Scientist: The starting design is an antibody Fv against a cytochrome c domain-containing protein, with residues numbered sequentially along each chain.

The target is: MQLPAEAVAATVLIEVVRISALPTRRGVPYPGPVVAHWAGSEADAALVLIESLPGSEQHRCGFSPGWSIRAYGDSLDLALFEAAFCFTCHEVRMQGPAVPPALATQFFDPGALSAQTLLSLFRKAAP

The Fv is: VH: QVQLQQSGPELVKPGASVKISCKASGYSITKHDMSWVKQRPGEGPEWIGRIFVARGIASSTGKFKDKATLTADKSSNTAYIHLSSLTSEDSAVYFCARETSYGGMDYWGQGTTLTVSS VL: DIQMTQSPASLSASVGEAVTITCRLSENIFEFVAWYQQKQGKSPQLLVYRATNLGEGVPSRFSGSGSGTQFSLKINSLQPEDFGTYYCQHYFGWPLTFGGGTKLEIK

Predicted starting complex, target first:
């Protein structure tokens, strides 16, 4: 999976969101409680894990994401990007000022070790 | 050249407190997490916790929660561990270590020997 | 906490031999393992990060492998300077944990 390289390099804090609903319009953050914060080395490891998700074929599915991450640089005013993960659909949708259109929707192999590990990390954040 | 220089050996009595310093040179301590590690003679390293200096976020494991306090001073480029209510079980070498963005601890201080003796 | 079981606890080998040290974890940690070498009286030194990547200046006779729950460090053609104690360490989530160590001695 590809993430915006400059935004990844700038990320120092990640908010983990347990998504409660789809947003009311495009560009609005995914609603739900922030269930964890990953900072410094934890954020770095999480981004490595996400970048390690193997790609898969595009397919049709009713996007129903369970978790998102909001990545922040030095300022907490605006996220560099938000990535919402649908493990049922094997799909990630990204939004934010750092996200080019080509990276906005990507599909991943849910059977891969990296995907199973990421889901475990999300479940530990929001038991 | 990245270097972590720790304060010298400490000999203290039970019940006392000690503060060990770790001065970084060759990089800013705001760019990397700093870990603290305990090692008793003949034993393996034991991770105490870390501080993310840029945001002032410090954490210690449950074993060290009431024992160790991790702080830093950005202006002197120095990290600290404060150990309180010392017992003979706290006698060990204490290391600071810089965490990398890609994993692992690439630079370590020389270690500070703490001896708690009545 | 994630349990790390490192084996063997000690190992005796001759210069020029190859050795393998293993680390087993109680949980899947993807590739988030590092390996360190420690000489007596010295600080640990990073050998391998993220399971397979050599640290800066580390000789190519060292190699790491594995993913998930089982990891190995291999040293090909041992040199006199390779004797010491080796530790695996995971850095997946919280807390970070070191293995029990493997003491590598000259035969």
């Amino acid at each position: 999976m590809q993430l915006p390289a400059e935004a990844v390099a700038a990320t120092v804090l990640i908010e983990v969101v347990r998504i409660s609903a789809l947003p009311t319009r495009r560009g609005v953050p995914y609603p739900g409680p922030v269930v964890a914060h990953w900072a410094g080395s934890e954020a770095d490891a999480a981004l490595v894990l996400i970048e390690s998700l193997p790609g898969s074929e595009q397919h049709r599915c009713g996007f129903s994401p369970g978790w998102s991450i909001r990545a922040y640089g030095d300022s907490l005013d605006l996220a560099l990007f938000e990535a919402a993960f649908c493990f049922t659909c094997h799909e990630v949708r990204m939004q934010g000022p750092a996200v080019p259109p080509a990276l906005a929707t990507q599909f991943f192999d849910p059977g891969a070790l990296s995907a199973q590990t990421l889901l475990s990390l999300f479940r530990k954040a929001a038991p | 050249q990245v270097q972590l220089q720790q304060s010298g050996p400490e000999l203290v009595k039970p019940g006392a407190s000690v503060k060990i310093s770790c001065k970084a040179s060759g990089y800013s301590i705001t760019k990397h997490d700093m870990s603290w590690v305990k090692q008793r003679p003949g034993e393996g390293p034991e991770w105490i916790g870390r501080i993310f200096v840029a945001r002032g976020i410090a954490s210690s494991t449950g074993k060290f929660k009431d024992k160790a306090t991790l702080t830093a001073d950005k202006s002197s480029n120095t990290a600290y561990i404060h150990l309180s209510s010392l017992t003979s079980e706290d006698s060990a070498v204490y290391f600071c270590a810089r965490e990398t963005s890609y994993g692992g601890m690439d630079y370590w201080g020389q270690g500070t020997t703490l001896t708690v003796s009545s | 906490d994630i349990q790390m079981t490192q084996s063997p606890a000690s190992l005796s080998a001759s210069v020029g031999e190859a050795v393998t040290i293993t680390c087993r974890l109680s949980e899947n940690i993807f590739e988030f393992v590092a390996w360190y070498q420690q000489k007596q009286g010295k600080s640990p030194q990073l050998l391998v990060y993220r399971a397979t990547n050599l640290g800066e200046g580390v000789p190519s006779r060292f190699s790491g492998s594995g993913s998930g729950t089982q990891f190995s460090l291999k040293i090909n053609s041992l040199q006199p300077e390779d004797f010491g104690t080796y530790y695996c360490q995971h850095y997946f989530g919280w807390p970070l944990t070191f293995g029990g160590g493997t003491k590598l001695e000259i035969k």

How does it sit?

Colleague: Heavy Asp33 and Glu99 hydrogen-bond to target Ser41, while heavy Phe52 lies against target Val12, Ala39 and Gly40. Light Phe30, Phe32 and Phe92 cover a helical surface that includes target Ala45, Val48, Leu49 and Thr117. Every structure and outcome here is computed, not measured.

Scientist: Might the heavy Ser101 to Trp mutant be expected to bind more poorly?

Colleague: Yes, far poorer binding is expected. Ser101, in CDR-H3, only grazes target Asp44, and with Trp no reliable pose emerges. Perhaps the loop has no room there for an indole ring.

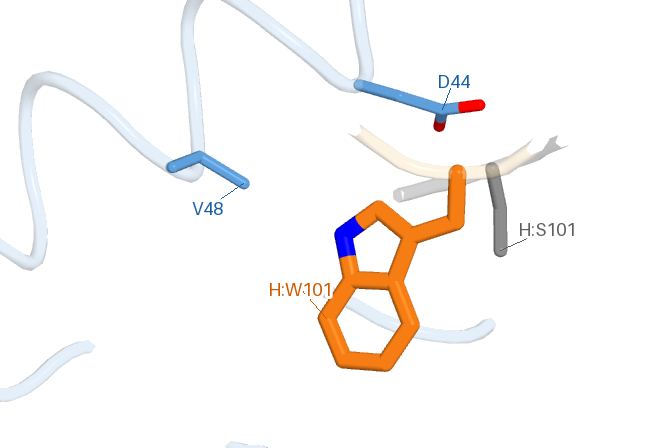
Heavy Ser101 to Trp on the earlier pose near target Asp44 and Val48, with the old side chain gray, the new one orange and target residues blue. The close-ups each come from a single predicted structure, whose polar contacts are dashed; the discussion ignores those that don't recur across predictions.

Scientist: Would heavy Asp33 to Thr, Glu99 to Asp and Tyr102 to Arg, with light Phe32 to Leu, make the binder better?

Colleague: Probably, yes, and this becomes the working design. The pose shifts. Heavy Thr33 gives up Asp's bonds to target Ser41 for one to the Gly40 backbone, while the shorter Asp99 bonds to both the side chain and backbone of Ser41. Heavy Arg102 brushes target Asp44, where Tyr had no lasting contact. Light Leu32 keeps target Ala45 and Val48 but lets go of Leu49.

Elsewhere, heavy Arg50 gains a salt bridge to target Glu42 and a bond to the His37 backbone, while light Glu27 loses its salt bridge to target Lys124. No single substitution can take the credit.

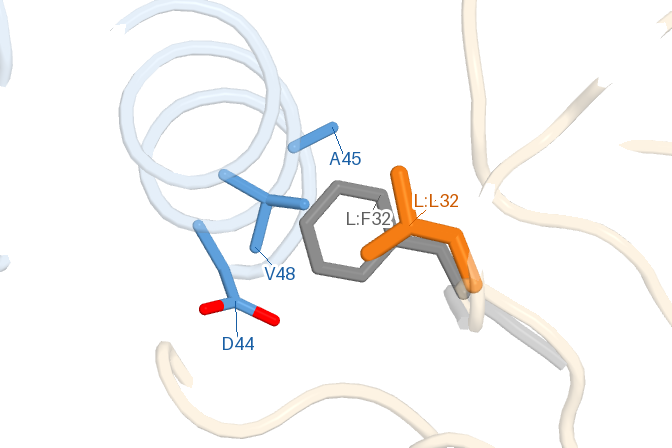
Light Phe32 to Leu, with the old binder on the new pose, near target Asp44, Ala45 and Val48.

Scientist: Is predicted binding enhanced by heavy Arg102 to Trp?

Colleague: No, greatly diminished. Arg102 only skims target Asp44, and the mutant has no dependable pose. That faint contact explains little. Trp's rigid bulk may fit badly, though the starting design accommodates Tyr here.

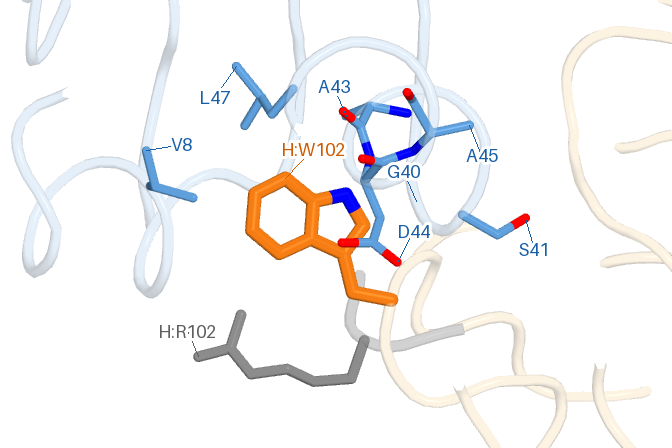
Heavy Arg102 to Trp on the earlier pose, near target Ser41, Asp44 and Leu47.

Scientist: Does combining heavy Phe52 to Met, Ile57 to His and Thr100 to Gln with light Trp94 to Arg make the association less stable?

Colleague: Yes, much less stable in the prediction. In the working design, heavy Phe52 covers target Val12, Leu13, Ala39 and Leu76, and heavy Ile57 meets target Leu13 and His37. Heavy Thr100 bonds backbone to backbone with target Ser41, and light Trp94 rests on target Glu42. The mutant finds no convincing pose. Disturbed nonpolar packing is a plausible cause, but the substitutions can't be separated.

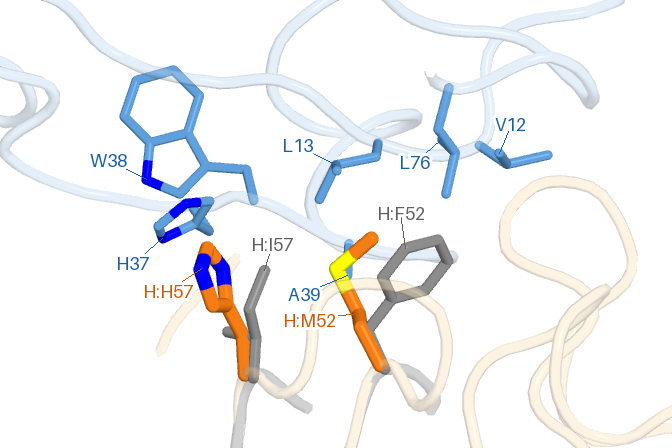
Heavy Phe52 to Met and Ile57 to His on the earlier pose, near target Val12, Leu13, His37 and Leu76.

Scientist: Might a mutant with heavy Arg50 to Leu, Phe52 to Trp, Ser101 to Gly and Arg102 to His bind more poorly?

Colleague: Yes, it should bind far more poorly, and it can't be placed with confidence. Leu cannot reproduce heavy Arg50's links to target Glu42 and His37, and Trp may crowd the patch that Phe52 fills. Heavy Ser101's bond to the target Thr11 backbone and Arg102's slight contact with target Asp44 are also at stake. Any of these could contribute.

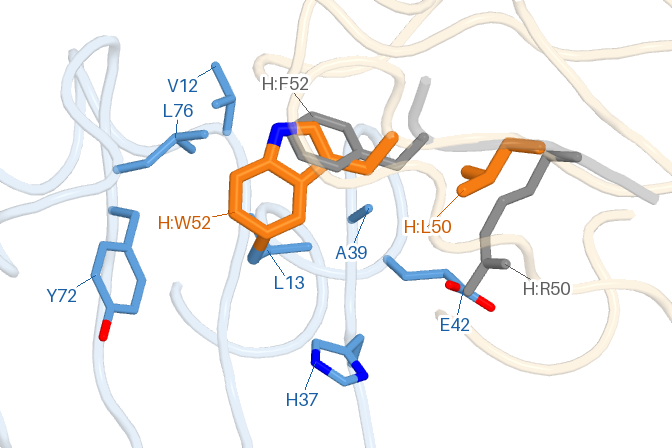
Heavy Phe52 to Trp and Arg50 to Leu, near target Leu13, His37, Glu42 and Leu76.

Scientist: Would heavy Asp99 to Ser alone make the binder better?

Colleague: Probably not; it looks far worse. Asp99 bonds to the backbone and side chain of target Ser41, whereas Ser keeps no consistent contact. Glu also reaches Ser41 in the starting design, so I infer that this position wants a carboxylate, with more reach than a small hydroxyl offers.

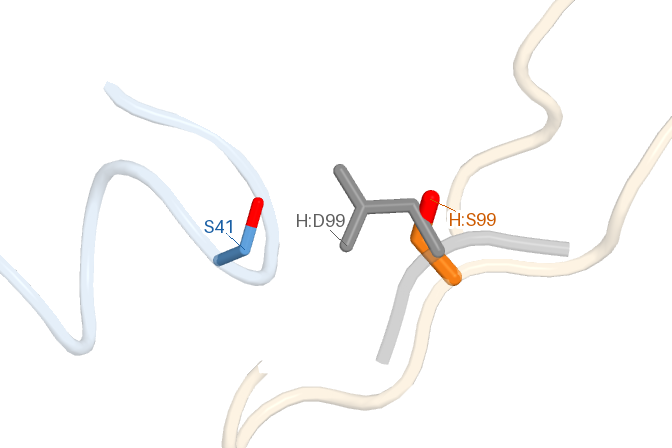
Heavy Asp99 to Ser beside target Ser41.

Scientist: Is binding enhanced by heavy Asp99 to Asn and Arg102 to Tyr, together with light Arg50 to Tyr and Tyr91 to Gln?

Colleague: No, the prediction is sharply diminished binding, with no settled pose. In the working design, heavy Asp99 and light Tyr91 meet target Ser41, light Arg50 forms a salt bridge with target Asp44, and heavy Arg102 lies near it. Removing both positive charges beside that acid could be costly, though the other substitutions may matter too.

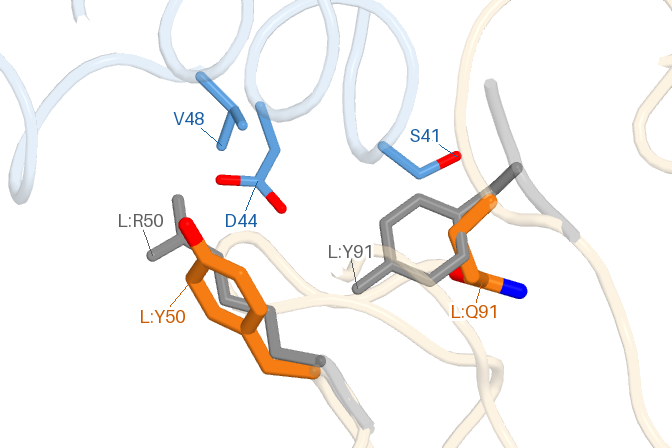
Light Tyr91 to Gln and Arg50 to Tyr on the earlier pose, near target Ser41, Asp44 and Val48.

Scientist: Does heavy Ile57 to Glu make the association less stable?

Colleague: Yes, it is modelled as less stable. This CDR-H2 position keeps target His37 but loses Leu13, and a new contact between light Glu31 and target Val48 doesn't compensate. A charged side chain is presumably a poor partner for leucine.

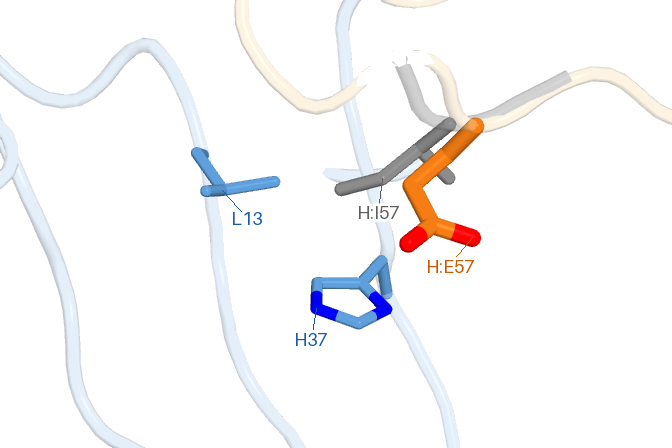
Heavy Ile57 to Glu beside target Leu13 and His37.

Scientist: Might light Phe92 to Leu be expected to bind more poorly?

Colleague: No; it should bind better, and it becomes the working design. Leu, in CDR-L3, touches target Leu49 and Thr117 just as Phe does. The differences lie elsewhere: heavy Thr33 gains target Ala39, heavy Asp99 gains Gly40, and light Phe30 trades target Ser52 for Leu113. The smaller hydrophobic side chain may let both chains settle more snugly.

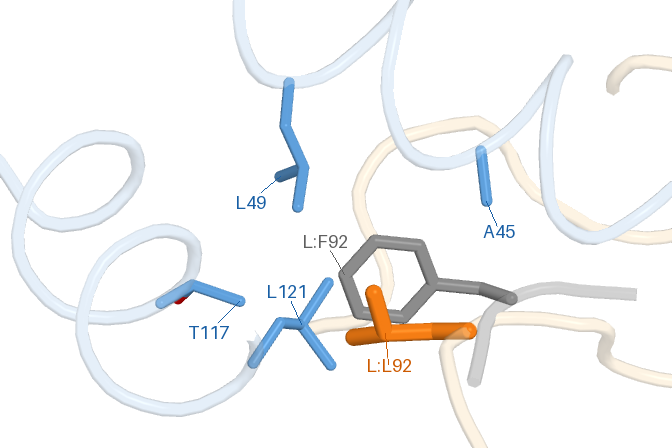
Light Phe92 to Leu among target Ala45, Leu49, Thr117 and Leu121.

Scientist: Would light Gly93 to Lys make the binder better?

Colleague: Probably not; it looks about unchanged, so Gly stays. Lys leans on target Leu121, which Gly hardly reaches, and the light Trp94 backbone gains a bond to target Lys124. But heavy Thr33 loses target Ala39, so the changes may cancel.

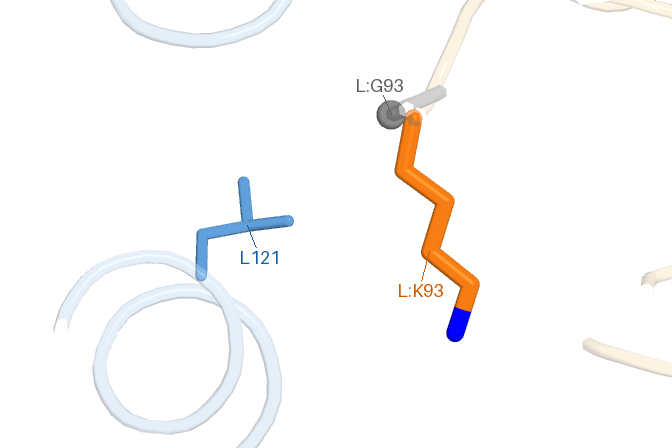
Light Gly93 to Lys beside target Leu121.

Scientist: Is predicted binding enhanced by light Trp94 to Pro?

Colleague: No, essentially unaltered, and Trp is retained. Pro still lies against target Glu42 but lacks Trp's hydrogen bond to it. Light Arg50 picks up target Val48, while heavy Ile57 loses Leu13. The indole's bond seems dispensable.

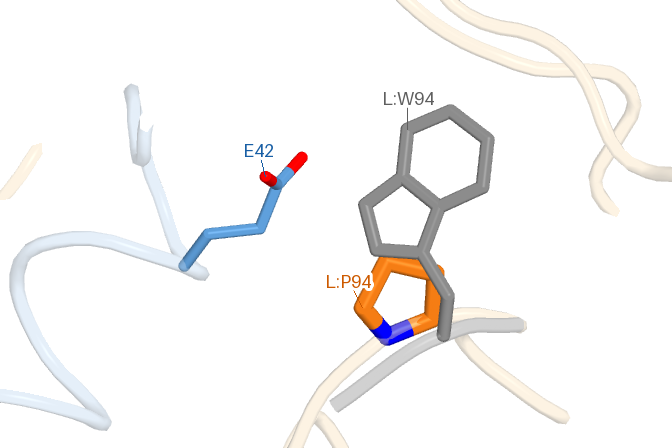
Light Trp94 to Pro beside target Glu42.

Scientist: Does heavy Thr33 to Ser make the association less stable?

Colleague: No, computed stability is about the same, and Thr remains. Both sit against target Ala39, so the extra methyl group apparently adds little.

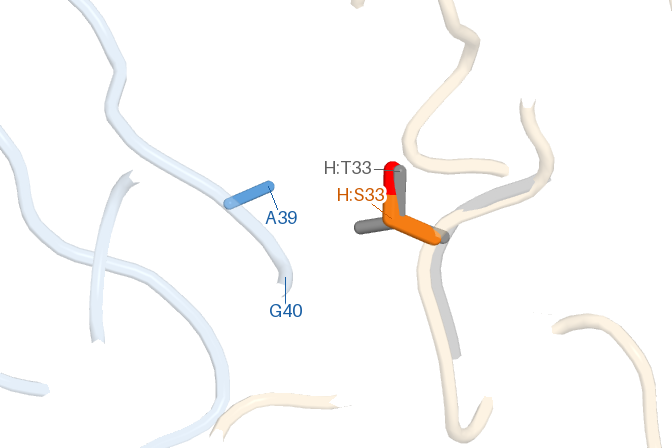
Heavy Thr33 to Ser beside target Ala39 and Gly40.

Scientist: Might heavy Ser101 to Val, Arg102 to Leu and Gly103 to Ser, with light Tyr91 to Asn, bind more poorly?

Colleague: Yes, much poorer binding is expected, with no trustworthy pose. In the working design, heavy Ser101 bonds to the target Thr11 backbone, and heavy Arg102 and Gly103 skirt target Asp44. Light Tyr91 lies across target Ser41 and Asp44, hydrogen-bonding to the latter. Greasier loop residues and a shortened Tyr91 may both suit this polar spot badly, but neither is tested alone.

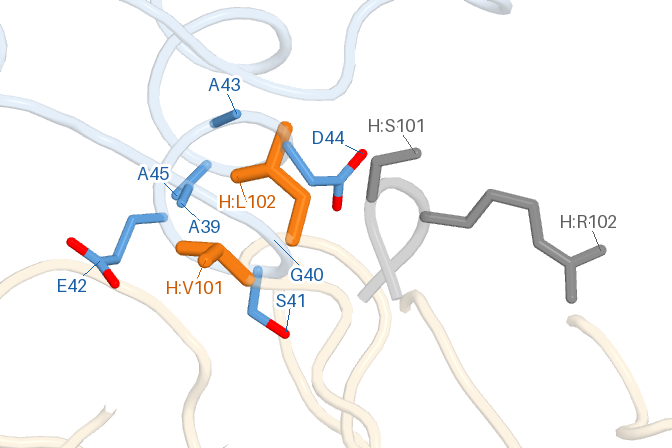
Heavy Ser101 to Val and Arg102 to Leu on the earlier pose, near target Gly40, Ser41 and Asp44.

Scientist: Would heavy Thr33 to Glu make the binder better?

Colleague: Probably not; it looks far worse. Glu loses Thr's contact with target Ala39 and finds no stable replacement. The pose moves, separating heavy Arg50 from the target His37 backbone and heavy Phe52 from target Val12 and Leu76. Since Ser works and the starting design holds Asp here, length may matter more than charge alone.

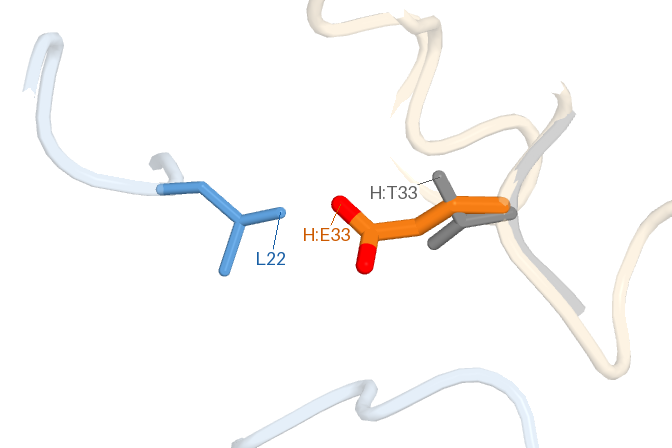
Heavy Thr33 to Glu, with the old binder on the new pose and target Leu22 drawn.

Scientist: Which design comes out best overall?

Colleague: The one carrying heavy Thr33, Asp99 and Arg102 with light Leu32 and Leu92. It is predicted to bind far better than the start, with a confidently modelled interface.

Its sequence is: VH: QVQLQQSGPELVKPGASVKISCKASGYSITKHTMSWVKQRPGEGPEWIGRIFVARGIASSTGKFKDKATLTADKSSNTAYIHLSSLTSEDSAVYFCARDTSRGGMDYWGQGTTLTVSS VL: DIQMTQSPASLSASVGEAVTITCRLSENIFELVAWYQQKQGKSPQLLVYRATNLGEGVPSRFSGSGSGTQFSLKINSLQPEDFGTYYCQHYLGWPLTFGGGTKLEIK

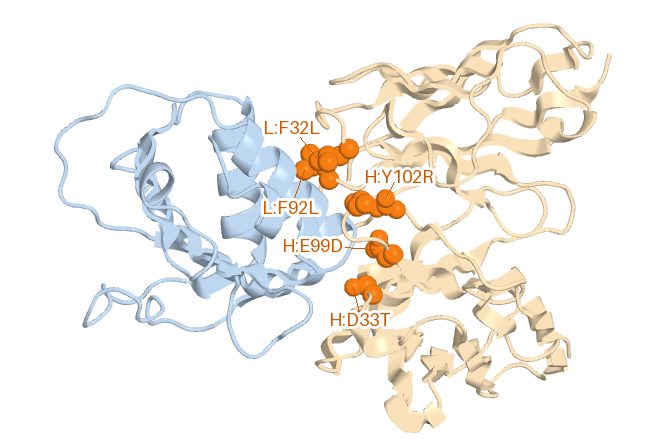
The whole final complex, with the target pale blue, the binder pale orange and side chains that differ from the start as orange spheres.

Scientist: So what does this target want from a binder?

Colleague: The predictions favor a polar center with hydrophobic packing on either side. At the center, heavy Asp99 holds target Ser41, heavy Arg50 pairs with target Glu42, and light Arg50 and Tyr91 engage target Asp44, though only Asp99 is tested alone. On one side, heavy Phe52 and Ile57 cover the patch around target Leu13. On the other, light Phe30, Leu32 and Leu92 cover the helices, with Leu preferred to Phe at light 92.

Light 93 and 94 tolerate the substitutions tried, and heavy 33 suits a small Thr or Ser. The predictions argue against Glu at heavy 33 or 57, Ser at heavy 99, and Trp at heavy 101 or 102.